A tyrosine on one of the target's last strands was the landmark of this site, with a proline and an arginine close by and an acidic tail beyond. The target was a DUF4625 domain-containing protein from a Flavobacteriales bacterium, possibly a single domain of it, and the binder was a helical miniprotein of 74 residues. Every structure and binding outcome here came from computation, and none was measured.

Target sequence: MKKIFFLAPMLIIFSCQVQNEPPIINSVNLTSSNIQKVEGAFLEFNYDFSDDSGLNQFRASILDNFENARFQSAPWNWEKDYDLSGTSSIDTIQVALPYPDLEPGRYELTITVQDINEAETVKKNIFYIYEYE

Starting binder: GPEEAEAALKAAGVDPDDLHELKINIRVADSNAKKGNFAKHNKYAQKVLDFAKFLGVPESVVQKAKRLFEEMAQ

Predicted structure:
Amino acid sequence: MKKIFFLAPMLIIFSCQVQNEPPIINSVNLTSSNIQKVEGAFLEFNYDFSDDSGLNQFRASILDNFENARFQSAPWNWEKDYDLSGTSSIDTIQVALPYPDLEPGRYELTITVQDINEAETVKKNIFYIYEYE
Amino acid sequence: GPEEAEAALKAAGVDPDDLHELKINIRVADSNAKKGNFAKHNKYAQKVLDFAKFLGVPESVVQKAKRLFEEMAQ
């Protein structure tokens, strides 16, 4: 009898299938969507990501949520990549405000999560910076 | 005062996120007028008026808001 199955399939094929399923953003929650512009203030968000194939990284970016040039202030133009591992990741991130060089107004946090197959899922969250009592 | 300007813009049917941004600028303008910083008051008042015009707020409402900003600077 030949080793017909080889089990060589040692199921390498488990990992060969291209995933068309992007990572899951179970949640991204801002502690507050209204942040007072004071020294030492920060944007805080907590996240919960999962992907059965495995997580790779996420990118957080912040942009002035603004579609025309008349609000060309000194925008918060920031981004950072964070390594992920495993099939589940839950954590809290604090991003310091670039005080005092930040205009009050509307901003957008964009989260882009990538799995090990380079599939991506994006979530956007609007928040506001204010400067008054 | 600032509440009256906010109410006028809300009544004009501005969508909630745009209204929230307008309210932030109205309150920044008011705060600076109260501190005597009329340069900053005028800066943020003008941002409100310009954004309202961009959003298509009727000119009569824009002019009402302008008068209210002038009153805040008294």
């Amino acid at each position: 009898m030949k080793k017909i199955f080889f089990l060589a399939p040692m199921l390498i094929i488990f990992s060969c299938q291209v995933q068309n399923e992007p990572p899951i953003i179970n949640s991204v929650n801002l502690t507050s969507s209204n942040i007072q512009k004071v020294e030492g203030a920060f944007l805080e968000f907590n996240y919960d990501f999962s992907d059965d194939s495995g997580l790779n990284q996420f990118r957080a970016s912040i942009l002035d949520n603004f579609e025309n040039a008349r609000f060309q202030s000194a925008p918060w133009n920031w981004e950072k990549d964070y390594d992920l591992s495993g099939t589940s990741s839950i954590d809290t991130i604090q991003v310091a405000l670039p005080y005092p060089d930040l205009e009050p107004g509307r901003y957008e946090l964009t989260i882009t999560v990538q799995d090990i197959n380079e599939a991506e899922t994006v979530k956007k969250n609007i928040f506001y910076i204010y400067e008054y009592e | 005062g600032p509440e009256e300007a906010e109410a006028a813009l809300k009544a004009a049917g501005v969508d909630p996120d745009d209204l929230h941004e307008l309210k932030i600028n109205i309150r920044v303008a008011d705060s600076n007028a109260k501190k005597g910083n009329f340069a900053k008051h005028n800066k943020y008042a003008q941002k409100v008026l310009d954004f309202a015009k961009f959003l298509g707020v009727p000119e009569s409402v824009v002019q009402k808001a302008k008068r209210l900003f002038e009153e805040m600077a008294q």

The binder's second helix lay across that tyrosine, Tyr128, and the target's Pro104, Arg106 and Tyr132. Its third helix faced the target's Glu103 and Arg70.

## Trial 1: positions 27 and 54

With glutamate in place of Arg27 and histidine in place of Phe54, predicted binding was impaired. Arg27 had rested against the target's Tyr132, whereas glutamate found no lasting partner. Histidine traded the target's Arg70 for Asn68 and Phe71, and the binder's Val28 lost touch with the target's Glu131. A looser hold on the tail may have been the cost, but the mutations were not separated. Both were dropped.

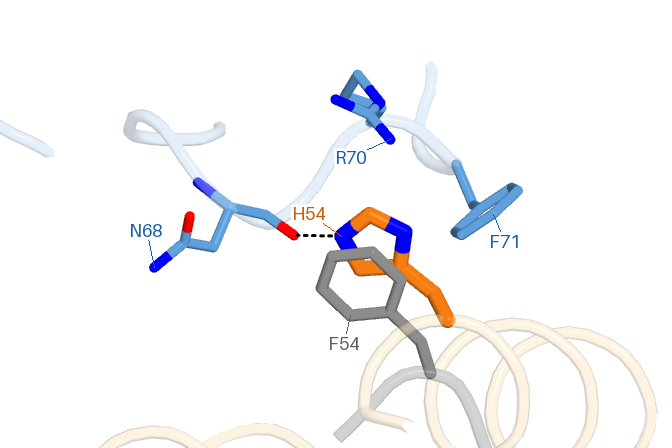
Histidine in place of Phe54 near Asn68, Arg70 and Phe71, with the old side chain gray, the new one orange and target residues blue. Here and below, any dashes link polar atoms that lie close in one sampled model; a bond that most other predictions lack is treated as absent in the text.

## Trial 2: position 24

Phenylalanine in place of Ile24 severely impaired modelled binding. Isoleucine, on the second helix, had nestled among the target's Pro104, Tyr128 and Tyr130. The variant could not be placed reliably on the target, which suggested that a rigid ring was too large for this space. Ile24 stayed.

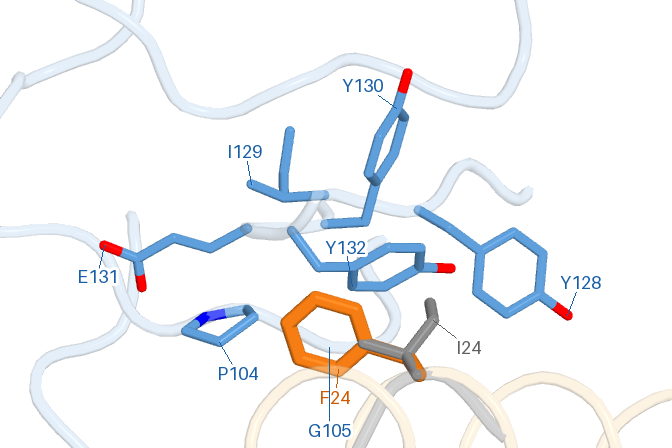
Phenylalanine in place of Ile24, overlaid on the earlier pose, near the target's Pro104, Tyr128 and Tyr130.

## Trial 3: position 28

Against the best design so far, glutamate in place of Val28 came out stronger in the prediction. It kept valine's contacts with the target's Pro104, Glu131 and Tyr132 and added hydrogen bonds to the backbone of Glu131 and Tyr132. A carboxylate can accept such bonds from backbone amides, which valine cannot, and this apparently outweighed the like charge of Glu131 nearby. Glu28 was carried forward.

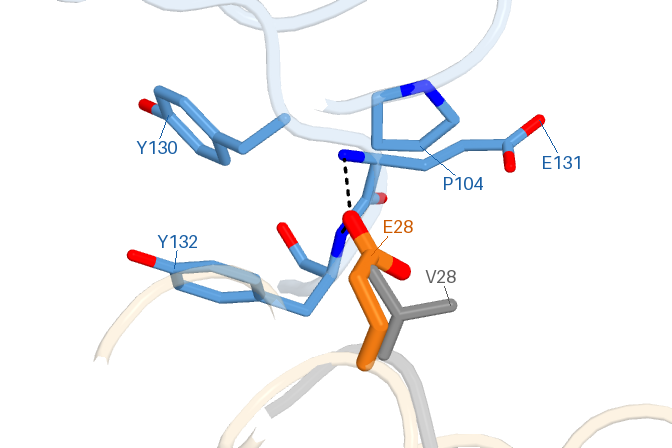
Glutamate in place of Val28 beside the target's Pro104, Tyr130, Glu131 and Tyr132.

## Trial 4: positions 17 and 44

The variant with tyrosine in place of Asp17 and methionine in place of Tyr44 was predicted to bind far worse. Asp17 had hydrogen-bonded to the target's Tyr128, while Tyr44, on the third helix, had bonded to its Glu103 and leaned on Pro104. Methionine lacks both the hydroxyl and the ring, but with no trustworthy model of the complex, the loss could not be assigned to either mutation. Neither was kept.

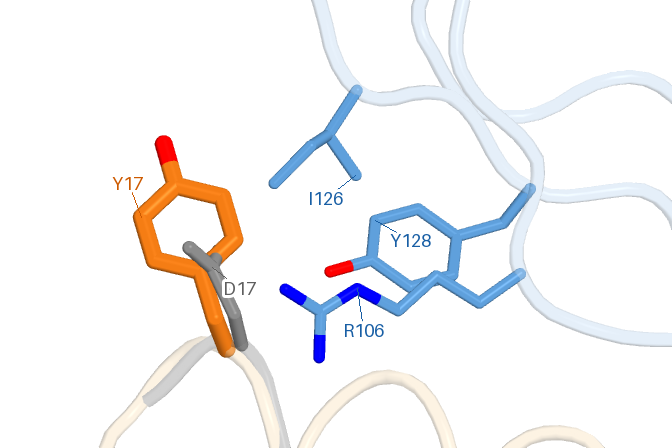
Tyrosine in place of Asp17, overlaid on the earlier pose, near the target's Arg106, Ile126 and Tyr128.

## Trial 5: positions 20 and 31

On this prediction, aspartate in place of both His20 and Ser31 made binding weaker. Position 20 still touched the target's Tyr128 but lost its hydrogen bond to Asn34, while position 31 stayed against Tyr132. The missing bond could have mattered, as could extra negative charge near the acidic tail. The pair was set aside.

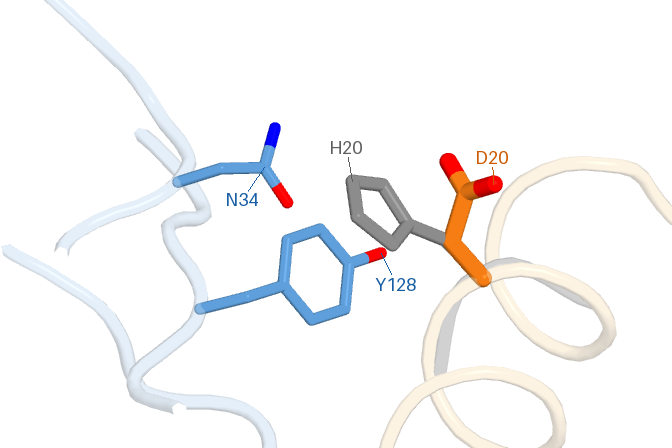
Aspartate in place of His20 beside the target's Asn34 and Tyr128.

## Trial 6: positions 44 and 54

With glutamate in place of Tyr44 and leucine in place of Phe54, computed binding was badly impaired. No dependable binding geometry emerged. Phe54 had made no consistent contact in the best design so far, so suspicion fell on position 44, where an acid would face the target's Glu103 and leave Pro104 without the ring. That remained an inference, and both mutations were dropped.

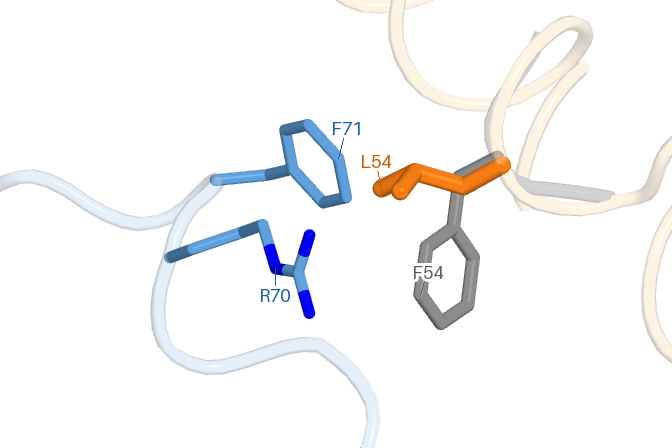
Leucine in place of Phe54, overlaid on the earlier pose, near the target's Arg70 and Phe71.

## Trial 7: positions 20 and 28

Proline in place of His20, together with leucine in place of Glu28, sharply reduced predicted binding. The variant's position on the target was uncertain. Proline tends to disrupt helices and could not supply histidine's hydrogen bond to the target's Asn34, while leucine could not bond to the backbone of the tail. Either might have been responsible, and neither was retained.

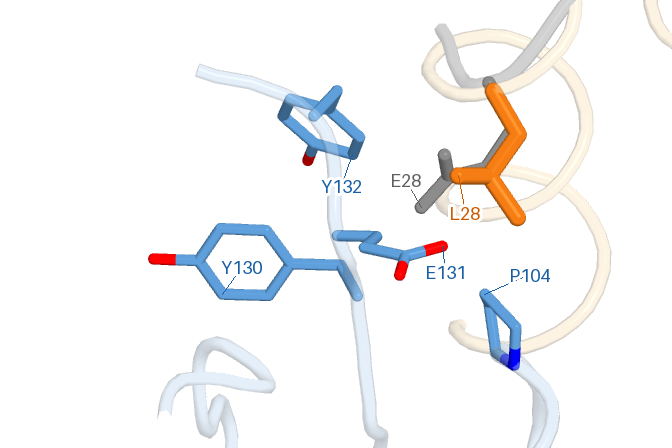
Leucine in place of Glu28, overlaid on the earlier pose, near the target's Pro104, Glu131 and Tyr132.

## Trial 8: position 24

Compared with the best design so far, valine in place of Ile24 was weaker in the model. Shorter by one carbon, it still reached the target's Tyr128 but no longer Pro104 or Tyr130. Taken with the phenylalanine result, this suggested a hydrophobic hollow with a narrow tolerance for size. Isoleucine remained.

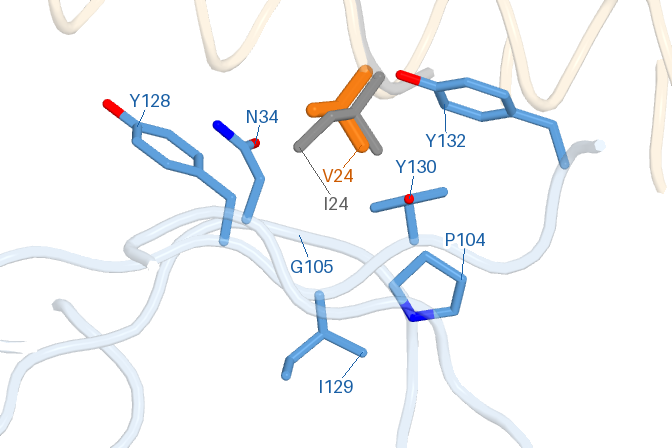
Valine in place of Ile24 among target residues including Pro104, Tyr128 and Tyr130.

## Trial 9: position 21

The variant with glutamine in place of Glu21 was expected to bind much worse. Glutamate had hydrogen-bonded to the target's Asn68 and lain against Arg106. Glutamine left Asn68, touched Gly105 and Arg106, and bonded to the Arg106 backbone. Since the side chains are nearly the same shape, losing the negative charge beside the arginine was a plausible cause. Glu21 stayed.

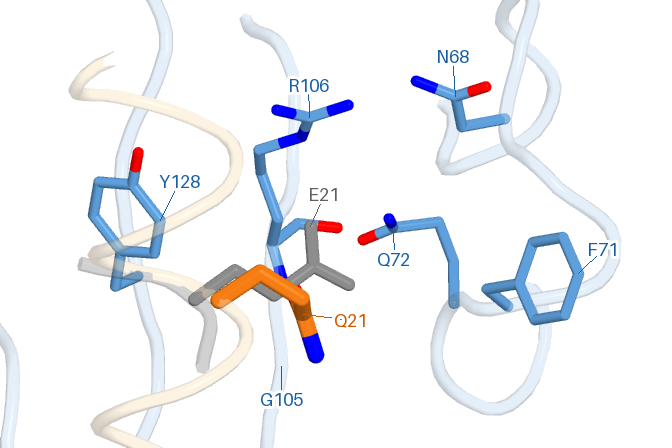
Glutamine in place of Glu21 near the target's Asn68, Gly105 and Arg106.

## Trial 10: positions 27 and 47

On this prediction, methionine in place of Arg27 and arginine in place of Lys47 made binding stronger. Methionine kept the contact with the target's Tyr132. Lys47 had only grazed the target, whereas the longer arginine settled against its Phe71 and formed a salt bridge with Glu103. The binder's His20 and Tyr44 lost their hydrogen bonds to the target's Asn34 and Glu103, respectively. The arginine offered the more visible explanation, but it was never tested alone. Both mutations were carried forward.

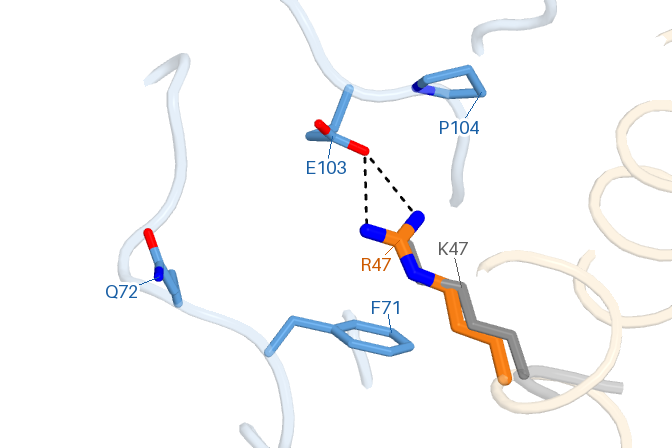
Arginine in place of Lys47 beside the target's Phe71, Gln72, Glu103 and Pro104.

## Trial 11: position 20

With phenylalanine in place of His20, modelled binding was greatly impaired, and histidine was kept. The new ring touched the target's Tyr128, as histidine had, and also Asn34. These contacts did not explain the loss, since histidine's bond to Asn34 was already absent from the model of the best design so far. A larger, nonpolar ring may have suited this polar edge poorly.

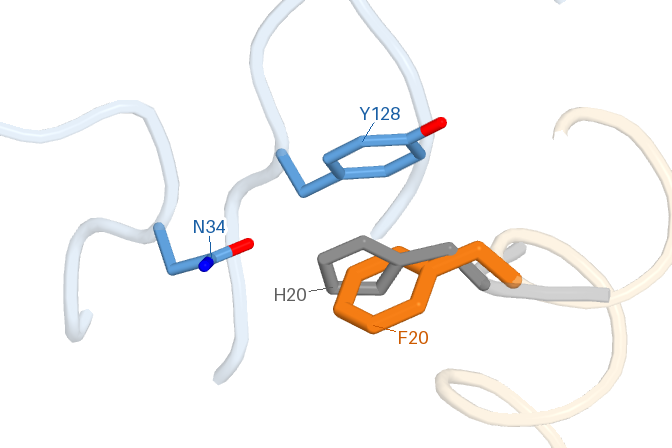
Phenylalanine in place of His20 next to the target's Asn34 and Tyr128.

## Trial 12: positions 17 and 31

Tyrosine in place of both Asp17 and Ser31 lowered predicted binding, and the pair was dropped. Tyr17 kept the backbone hydrogen bond with the target's Tyr128 and reached Ile126. Tyr31 touched the target's Glu133 as well as Tyr132, and the binder's His20 regained its bond to Asn34. Contacts were gained, so they gave no account of the decline.

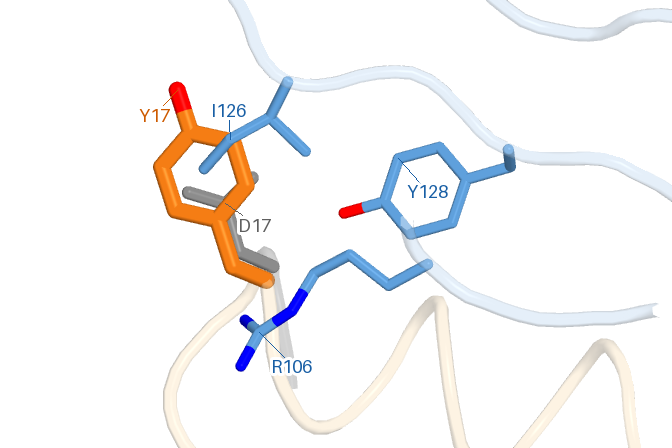
Tyrosine in place of Asp17 with the target's Arg106, Ile126 and Tyr128.

## Trial 13: positions 17 and 25

Against the best design so far, tyrosine in place of both Asp17 and Asn25 was computed to be stronger. Tyr17 again met the target's Ile126 and kept its backbone bond with Tyr128. Asn25 had had no regular partner, but tyrosine lay against the target's Gly105, where the absence of a side chain may leave room for a ring. The binder's Arg47 also gained a hydrogen bond to the backbone of the target's Phe71. Tyr17 had now appeared in both weaker and stronger variants, so its own contribution was unresolved. Both tyrosines were carried forward.

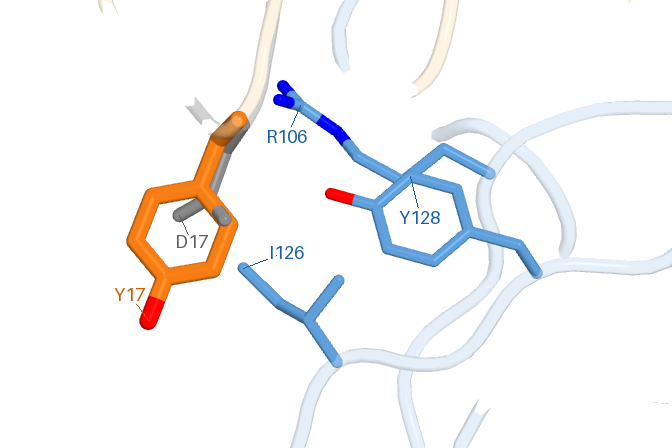
Tyrosine in place of Asp17 near the target's Arg106, Ile126 and Tyr128.

## Trial 14: position 44

The variant with isoleucine in place of Tyr44 was predicted to bind worse. In the best design so far, tyrosine bonded to the target's Glu103 and rested on Pro104; isoleucine held neither. The binder's Lys43 lost its salt bridge to Glu103 and Arg47 its backbone bond to Phe71, although Phe51 picked up the target's Arg70. Tyrosine seemed to steady this part of the third helix, consistent with the earlier methionine and glutamate variants. It stayed.

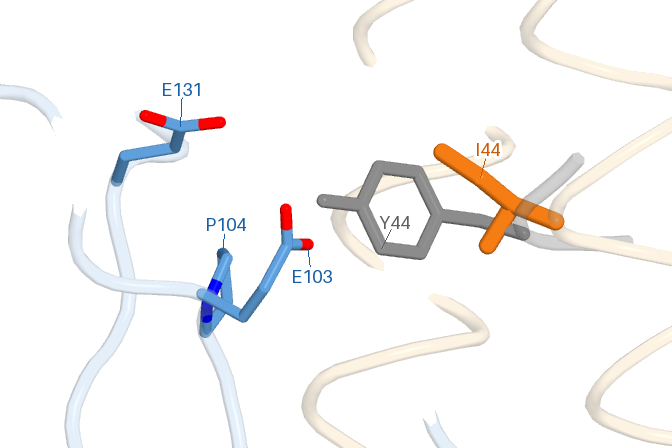
Isoleucine in place of Tyr44 near the target's Glu103, Pro104 and Glu131.

## Trial 15: position 18

On this prediction, tryptophan in place of Asp18 made binding weaker. Aspartate's salt bridge with the target's Arg106 gave way to ring contacts with Glu67 and Arg106. The binder's neighbouring Tyr17 bonded to Arg106 but let go of Ile126 and its backbone bond with Tyr128. The added bulk apparently did not repay the lost charge pair, and Asp18 was kept.

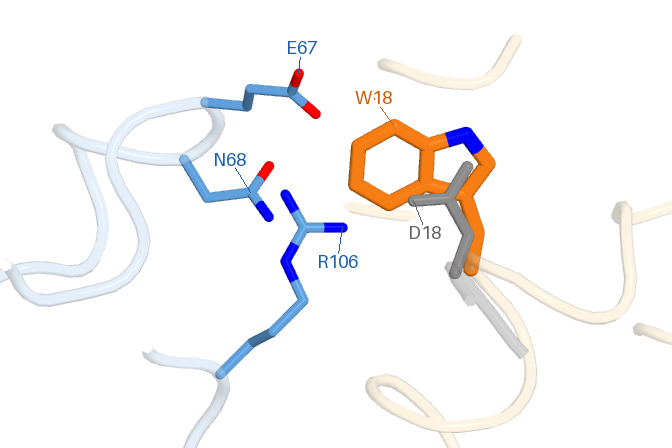
Tryptophan in place of Asp18 beside the target's Glu67, Asn68 and Arg106.

## Trial 16: position 18

With leucine in place of Asp18, computed binding was impaired. Leucine, close to aspartate in shape but uncharged, only brushed the target's Arg106. Both replacements at this position had removed the salt bridge, pointing to charge as the useful property. Aspartate remained.

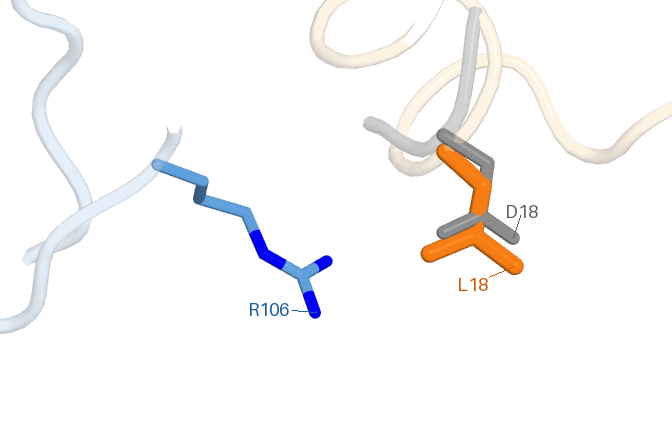
Leucine in place of Asp18 next to the target's Arg106.

## Trial 17: positions 16 and 54

Glutamate in place of both Pro16 and Phe54 left predicted binding about where it was. Position 16 had no stable hold on the target before or after. Glu54 kept phenylalanine's contact with the target's Arg70 and added a salt bridge, and the binder's Phe51 also met Arg70. Exposed salt bridges often gain little, because water competes for both charges. The pair was not adopted.

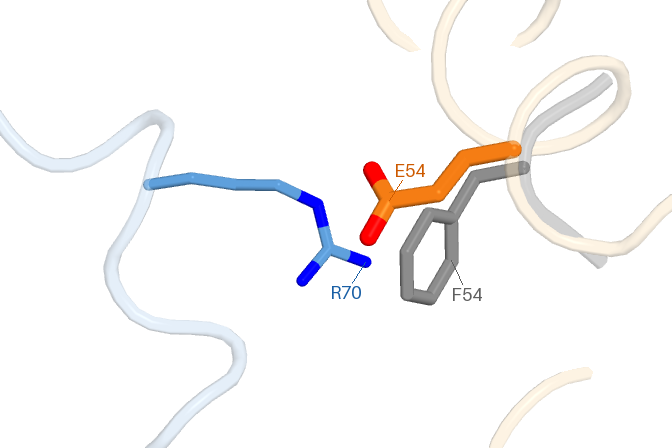
Glutamate in place of Phe54 beside the target's Arg70.

## Trial 18: position 54

Compared with the best design so far, glutamate in place of Phe54 alone was roughly equivalent in the model. A salt bridge replaced the ring's contact with the target's Arg70. The binder's Phe51 again reached Arg70, while Arg47 lost its backbone bond to the target's Phe71. The exchange seemed an even one and implied that the position 16 mutation had mattered little. Phe54 stayed.

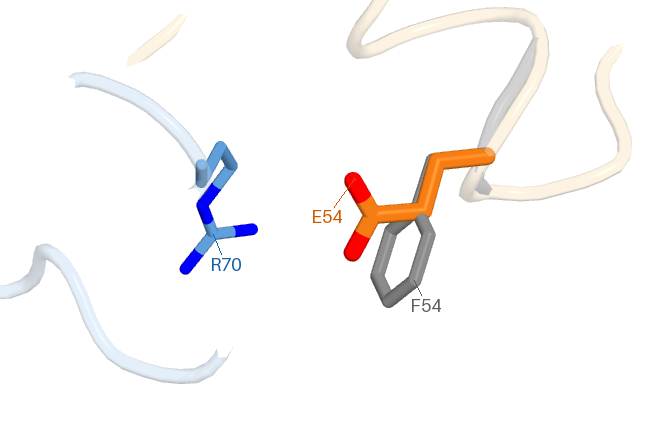
Glutamate in place of Phe54 with the target's Arg70.

## What the predictions favored

The best design overall came from trial 13 and carried Tyr17, Tyr25, Met27, Glu28 and Arg47. It was predicted to bind far better than the start, with a confidently modelled interface.

Final binder: GPEEAEAALKAAGVDPYDLHELKIYIMEADSNAKKGNFAKHNKYAQRVLDFAKFLGVPESVVQKAKRLFEEMAQ

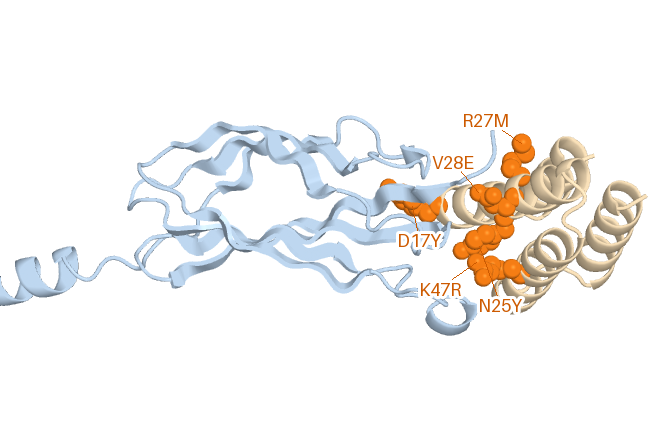
The whole final complex, with the target pale blue, the binder pale orange and side chains that differ from the start as orange spheres.

On the binder's second helix, the predictions favored isoleucine at 24, fitted among the target's Pro104, Tyr128 and Tyr130, and glutamate at 28, bonded to the backbone of the tail. They favored acids at 18 and 21 facing the target's Arg106, and histidine at 20 beside its Asn34. Tyrosines at 17 and 25 and methionine at 27 were supported only in combinations.

On the third helix, they favored tyrosine at 44 against the target's Glu103 and Pro104 and, with the same caution about paired mutations, arginine at 47 spanning Glu103 and Phe71. Position 54 accepted either phenylalanine or glutamate. The changes to avoid, on these predictions, were resizing Ile24, neutralizing the acids near Arg106, and replacing His20 or Tyr44, even where a substitute touched more of the target.